# Mutating a minibinder against a PAS domain-containing protein

The target, from a PAS domain-containing protein of Candidatus Aquicultor secundus: DDIGQRKRTEEALRASEKKLRDITSALGEGIFVLNGDGRLTFMNSEAERLLGWTEAELLGKDVHQAIHYQRADGNPILDEDCPILNVIETGKTYHTDDDVFTRRGGQLLPVSYVSTPIIENGKVVASVTAFFDITERKRAVQKKKAKHRA

The starting design, a 70-residue minibinder: SSPLERTEEFNARPLKVALVHNLSAKGIDVDDPETKRVIDRLLELYAADDTEGLLRVFRDFVDDFRRRNQ

Backbone model:
Amino acid sequence: DDIGQRKRTEEALRASEKKLRDITSALGEGIFVLNGDGRLTFMNSEAERLLGWTEAELLGKDVHQAIHYQRADGNPILDEDCPILNVIETGKTYHTDDDVFTRRGGQLLPVSYVSTPIIENGKVVASVTAFFDITERKRAVQKKKAKHRA
Amino acid sequence: SSPLERTEEFNARPLKVALVHNLSAKGIDVDDPETKRVIDRLLELYAADDTEGLLRVFRDFVDDFRRRNQ
Repeated sequence: DDIGQRKRTEEALRASEKKLRDITSALGEGIFVLNGDGRLTFMNSEAERLLGWTEAELLGKDVHQAIHYQRADGNPILDEDCPILNVIETGKTYHTDDDVFTRRGGQLLPVSYVSTPIIENGKVVASVTAFFDITERKRAVQKKKAKHRA
Repeated sequence: SSPLERTEEFNARPLKVALVHNLSAKGIDVDDPETKRVIDRLLELYAADDTEGLLRVFRDFVDDFRRRNQ
């Protein structure tokens, strides 16, 4: 019946999301997925650990306002200037090794990320962002620069 | 397409994005045909619900790449 089919579909979706969550977290990659309005629909455990938010706390929320509202110098990032929201607007993939997210509580998190649109029938219906914490990479680079000058 | 098919394809895309980003960050050429074949194999293992096999193939590939390029 209609109710039984809906339940089986929901169980299959939940199992598939758990599988995705487990695998991507084992890779050490933070993942979040946005719908076409820039609102969170999925976040894996590694993203939760790195950002300090649970999926439940951010589900349906505007991710730009939650984690990408400021630059490294504290100056605001407006919606129209956010590369992640721009992926949804333009349908073009964006990659950077030099940005920050803002953790729960306001601490900056240096990140490398790629954000990729999901397009169906010519319309962006979602985006996927995969990211790493690059704090240690940046520290290693600074140590090499200091050593080279000395 | 059915909701189940769409959901499975939808969830495989975040994995593919993560694999490509992860391998590229390790210095692996993700446009290389061998790397593309490995990514396809990993996605097949994902579709087959073989998480342990997926992670083993991934680790073996990365370890093998590092040995060849040390």

The site has two parts. A target helix presents Lys19, Leu20, Ile23 and Leu27, while neighboring strands offer Ile118, Val128 and Phe132. The binder's first helix lies against both parts, and its second and third helices meet the target helix.

Every structure and effect described here is computed, not measured, with effects judged from a model's rating of the interface. Each variant is compared with the working design, meaning the best one so far.

## 1. What does L43M do in the second helix?

Prediction: L43M leaves computed binding about the same. Neither leucine nor methionine keeps a steady contact with the target here, so the interface has little reason to respond. Leu43 stays.

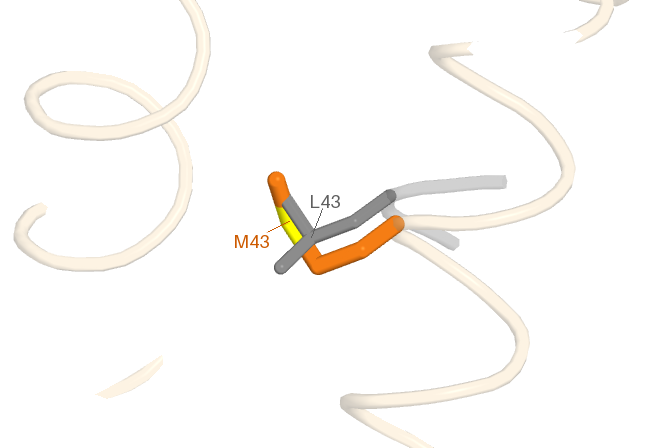
L43M, with the old side chain gray and the new one orange; target residues, blue in close-ups, are too distant to appear here. Here and below, any dashes link polar atoms that lie close in one sampled model; a bond that most other predictions lack is treated as absent in the text.

## 2. How does L15M fare against the target helix?

Prediction: Computed binding goes up with L15M. Leu15 only grazes the target's Leu20, Ile23, Thr24 and Leu27, whereas Met15 settles against the first three. Methionine is unbranched and flexible, which may help it follow this largely hydrophobic surface.

Elsewhere, binder Leu4 gains contact with target Ala12, and binder Ala18 loses its packing against target Glu29. Met15 joins the working design.

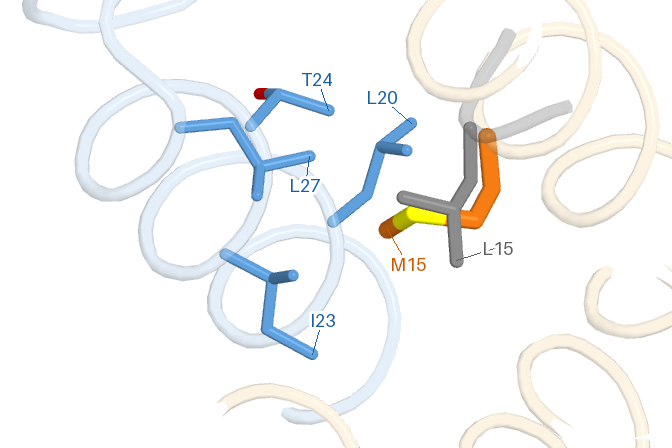
L15M beside target Leu20, Ile23, Thr24 and Leu27.

## 3. What happens when D49S removes a charge?

Prediction: With D49S, computed binding holds steady. In a binder loop, Asp49 forms a salt bridge with target Lys19. Serine hydrogen-bonds to the same lysine, perhaps making up for the lost charge pair. The working design keeps Asp49.

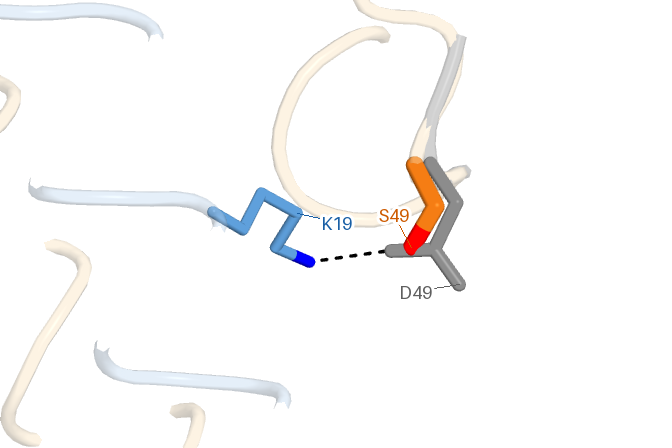
D49S with target Lys19.

## 4. What does A25F do late in the first helix?

Prediction: A25F sends computed binding up. Ala25 touches only target Phe132. Phenylalanine keeps that contact and extends to the target's Ser112, Ile134 and Arg137, with a backbone hydrogen bond to Arg137 as well. The likely benefit is a reach that alanine's single methyl group lacks. Phe25 is carried forward.

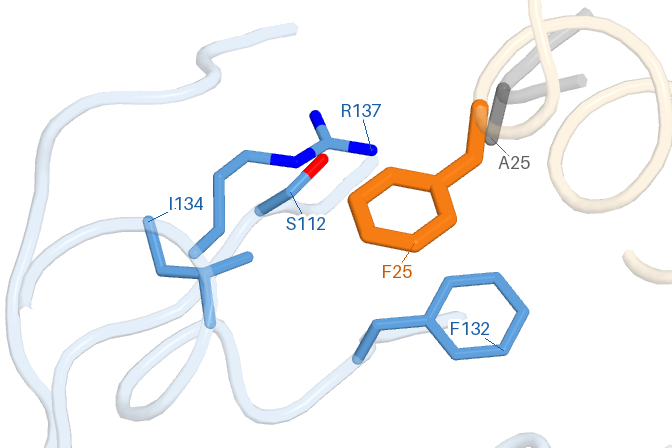
A25F among target Ser112, Phe132, Ile134 and Arg137.

## 5. What follows when F10L removes a ring?

Prediction: Computed binding barely moves with F10L. Phe10 rests on target Ile118 and Ala126, while the smaller leucine only brushes Ile118 and Glu120. The ring's packing seems to contribute little, though Phe10 remains.

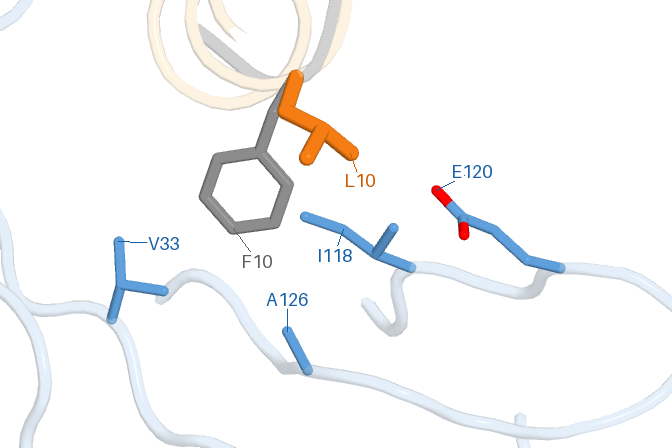
F10L near target Val33, Ile118, Glu120 and Ala126.

## 6. How does the third helix take L54R?

Prediction: Computed binding goes down sharply with L54R. Leu54 sits against target Ile23, but the arginine variant cannot be placed reliably on the target, so its contacts are unknown. A charge in this hydrophobic spot could disrupt the interface, the binder's own helix packing, or both. Leu54 is retained.

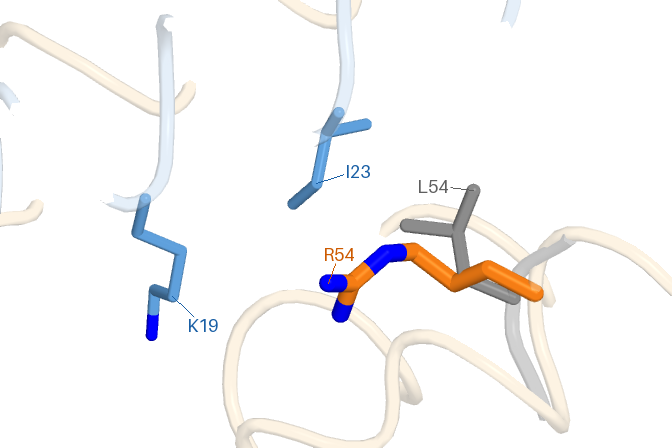
L54R with target Lys19 and Ile23.

## 7. Does the extra carbon of V17I matter?

Prediction: V17I makes no real difference to computed binding. Valine and isoleucine, both branched and hydrophobic, lie against the same target residues, Thr116 and Val128. The added carbon finds no new partner, and Val17 stays.

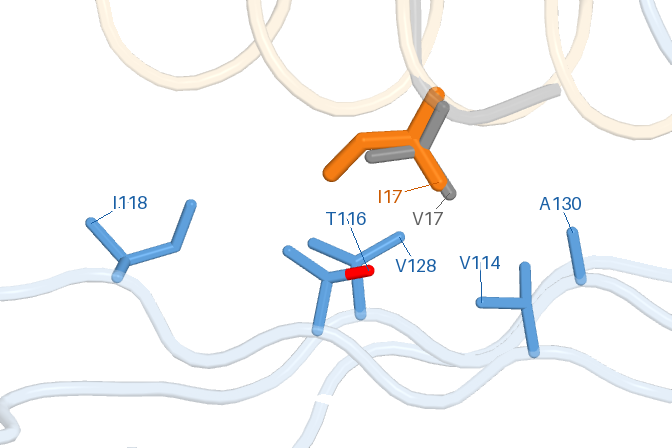
V17I facing target Val114, Thr116, Ile118, Val128 and Ala130.

## 8. What comes of swapping positive residues with R13K?

Prediction: Computed binding stays level with R13K. Either residue leans on target Ile118, presumably through the hydrocarbon stretch that both side chains have. Arg13 is kept.

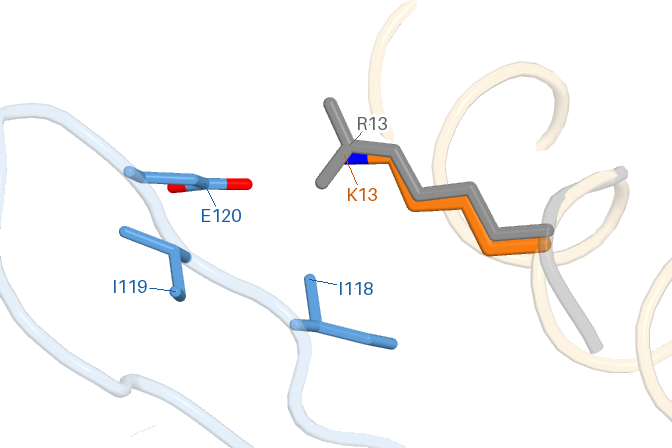
R13K alongside target Ile118, Ile119 and Glu120.

## 9. How does N11T sit beside the target helix?

Prediction: N11T gives much the same computed binding. In the working design, Asn11 only skims the target's Ser16, Glu17 and Leu20. Threonine fits against Ser16, a contact apparently too modest to matter. Asn11 remains.

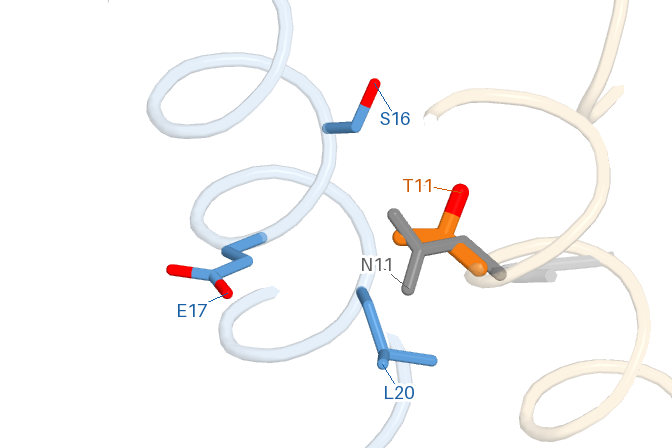
N11T near target Ser16, Glu17 and Leu20.

## 10. What if F10D puts an acid in place of the ring?

Prediction: Computed binding is essentially unchanged by F10D. The contacts of Phe10 with target Ile118 and Ala126 disappear, and aspartate makes no lasting ones of its own. Together with F10L, this suggests that a residue can sit at the interface without carrying it. The working design still has Phe10.

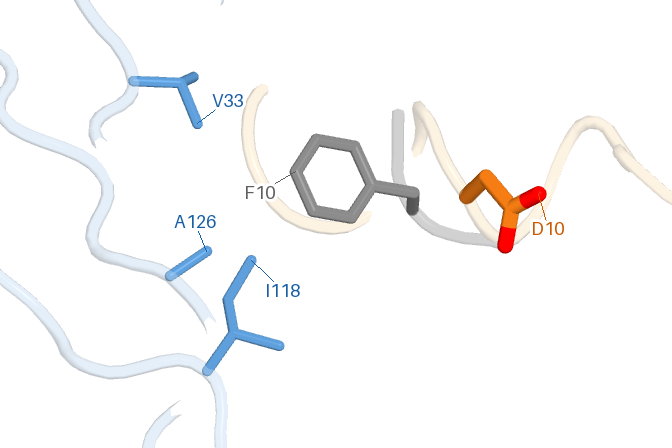
F10D with target Val33, Ile118 and Ala126.

## 11. What does P14I do in the middle of the first helix?

Prediction: With P14I, computed binding goes up. Pro14 touches target Leu20 and Val128, and isoleucine holds both while adding Val33. It may fill the hydrophobic space between the target's helix and strands more fully. Replacing proline also restores a backbone NH, which could steady the binder's helix.

Meanwhile, binder Leu4 picks up target Leu13, and binder Ala18 loses its packing against target Ile31. Ile14 enters the working design.

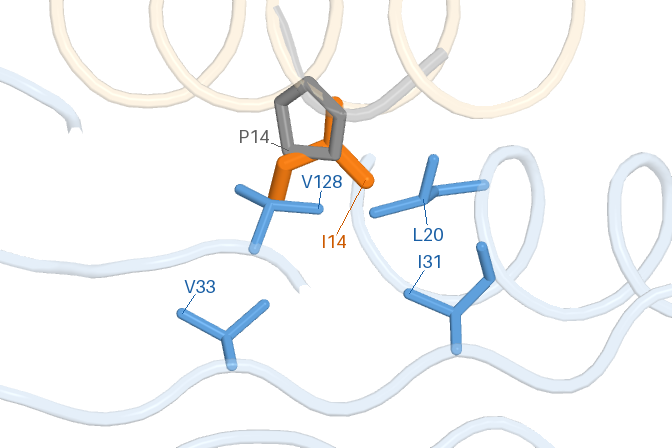
P14I among target Leu20, Ile31, Val33 and Val128.

## 12. How does the larger ring of F58W fare?

Prediction: F58W leaves computed binding roughly where it is. Both rings rest against target Leu27, and the variant loses the contact between that leucine and binder Leu55. The extra bulk brings no evident gain, so Phe58 stays.

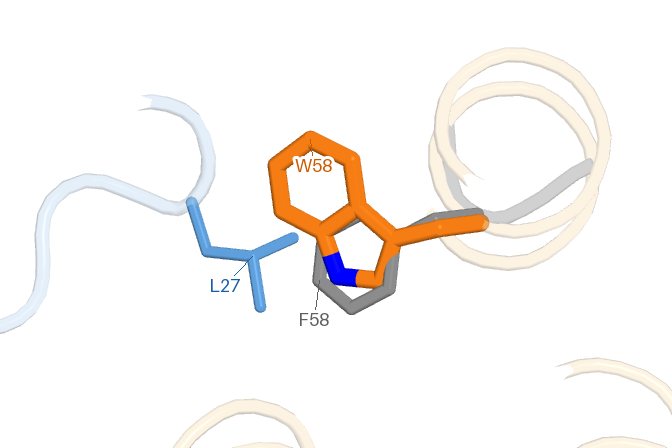
F58W beside target Leu27.

## 13. Does the hydroxyl added by F25Y matter?

Prediction: Computed binding is about equal with F25Y. Tyrosine repeats phenylalanine's contacts with target Ser112, Phe132, Ile134 and Arg137, including the backbone hydrogen bond. Its hydroxyl adds no new bond to the target, and Phe25 is kept.

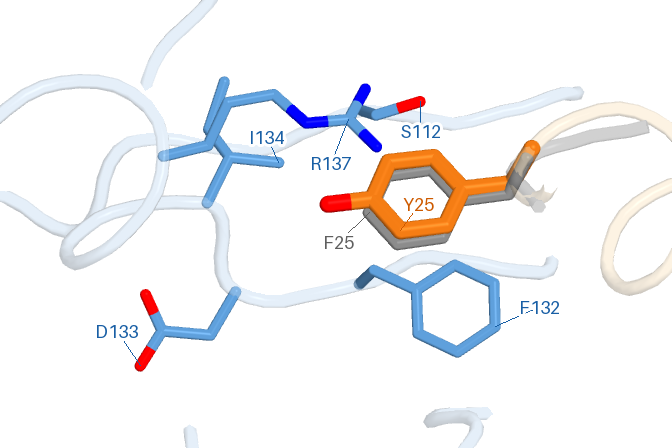
F25Y with target Ser112, Phe132, Asp133, Ile134 and Arg137.

## 14. What happens when F25E brings in a negative charge?

Prediction: F25E has little effect on computed binding. Glutamate still touches target Phe132 but gives up the ring's other contacts for a hydrogen bond to Ser112 and a salt bridge with Arg137. Binder His21 also loses contact with target Phe131. The polar interactions may offset the lost packing. Phe25 remains.

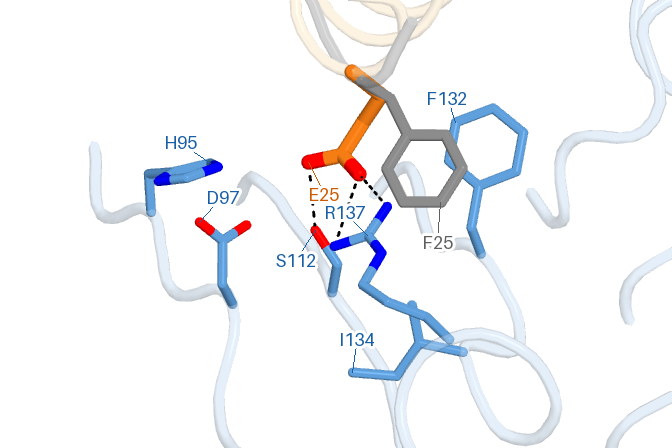
F25E near target His95, Asp97, Ser112, Phe132, Ile134 and Arg137.

## 15. What does a small polar side chain do in A18S?

Prediction: Computed binding stays flat with A18S. Ala18 makes only glancing contact with target Thr24, Glu29, Ile31 and Ala130. Serine hydrogen-bonds to Glu29, and binder His21 gains packing against that same residue. The new bond may only repay the cost of taking polar groups out of water. Ala18 is retained.

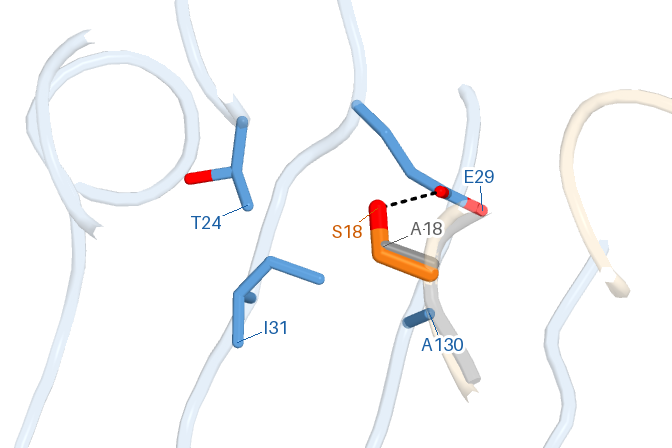
A18S among target Thr24, Glu29, Ile31 and Ala130.

## 16. How does E8N play out early in the first helix?

Prediction: E8N yields similar computed binding. Glu8 scarcely reaches target Ser16, whereas asparagine forms a hydrogen bond with it. Competition from water may again limit what such a bond is worth. Glu8 stays.

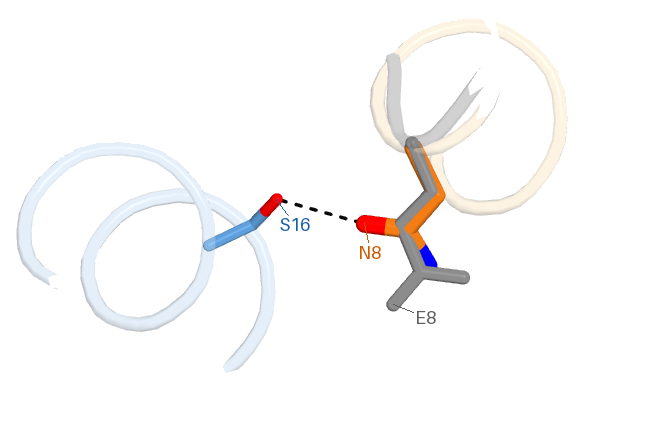
E8N with target Ser16.

## 17. What happens when F25K brings in a positive charge?

Prediction: Computed binding shows no clear shift with F25K. Of the ring's packing contacts, lysine keeps only target Phe132. It forms a salt bridge with target Asp97 but sits near the positive Arg137, while binder His21 gains packing against target Glu29. These gains and losses plausibly cancel, and the working design keeps Phe25.

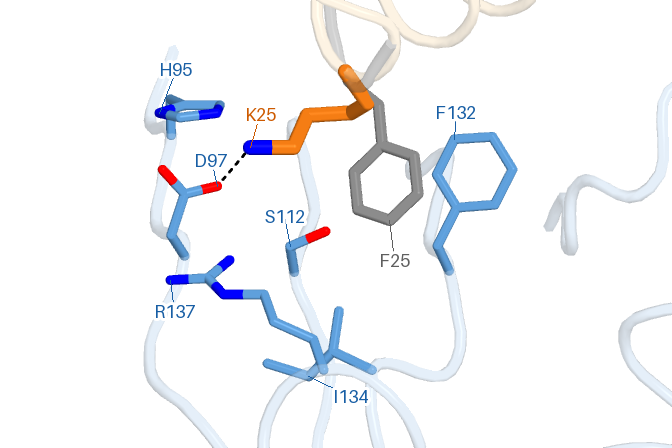
F25K near target His95, Asp97, Ser112, Phe132, Ile134 and Arg137.

## The final design

The best design overall combines L15M, A25F and P14I, and its computed binding is far above that of the starting design.

Its sequence: SSPLERTEEFNARIMKVALVHNLSFKGIDVDDPETKRVIDRLLELYAADDTEGLLRVFRDFVDDFRRRNQ

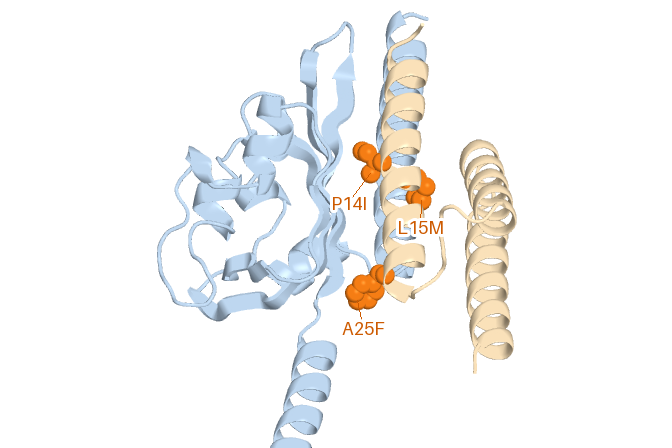
The final complex, with the target pale blue, the binder pale orange and the side chains that differ from the start as orange spheres.

## What this target wants from a binder

The predictions favor well-fitted hydrophobic side chains in the middle of the binder's first helix: isoleucine at 14, against target Leu20, Val33 and Val128, and methionine at 15, against target Leu20, Ile23 and Thr24. At position 25, reach seems to matter more than any one chemistry. Phenylalanine improves on alanine, and tyrosine, glutamate and lysine do about as well, each touching target Phe132 and finding further partners nearby.

In the modelled complex, binder His21 hydrogen-bonds to target Glu29 and Ser112, Asn22 bonds to the backbone of target Leu27, and Tyr46 lies against target Lys19 and Ile23. These three look central, although no variant tests them. The third helix covers target Ile23, Ala26 and Leu27 with the hydrophobic Leu54, Leu55 and Phe58.

Binder position 10 tolerates very different side chains, and the predictions give no clear reward for added hydrogen bonds at 8 and 18 or added bulk at 17 and 58. The mutation to avoid is arginine at 54, where they strongly favor keeping leucine against target Ile23.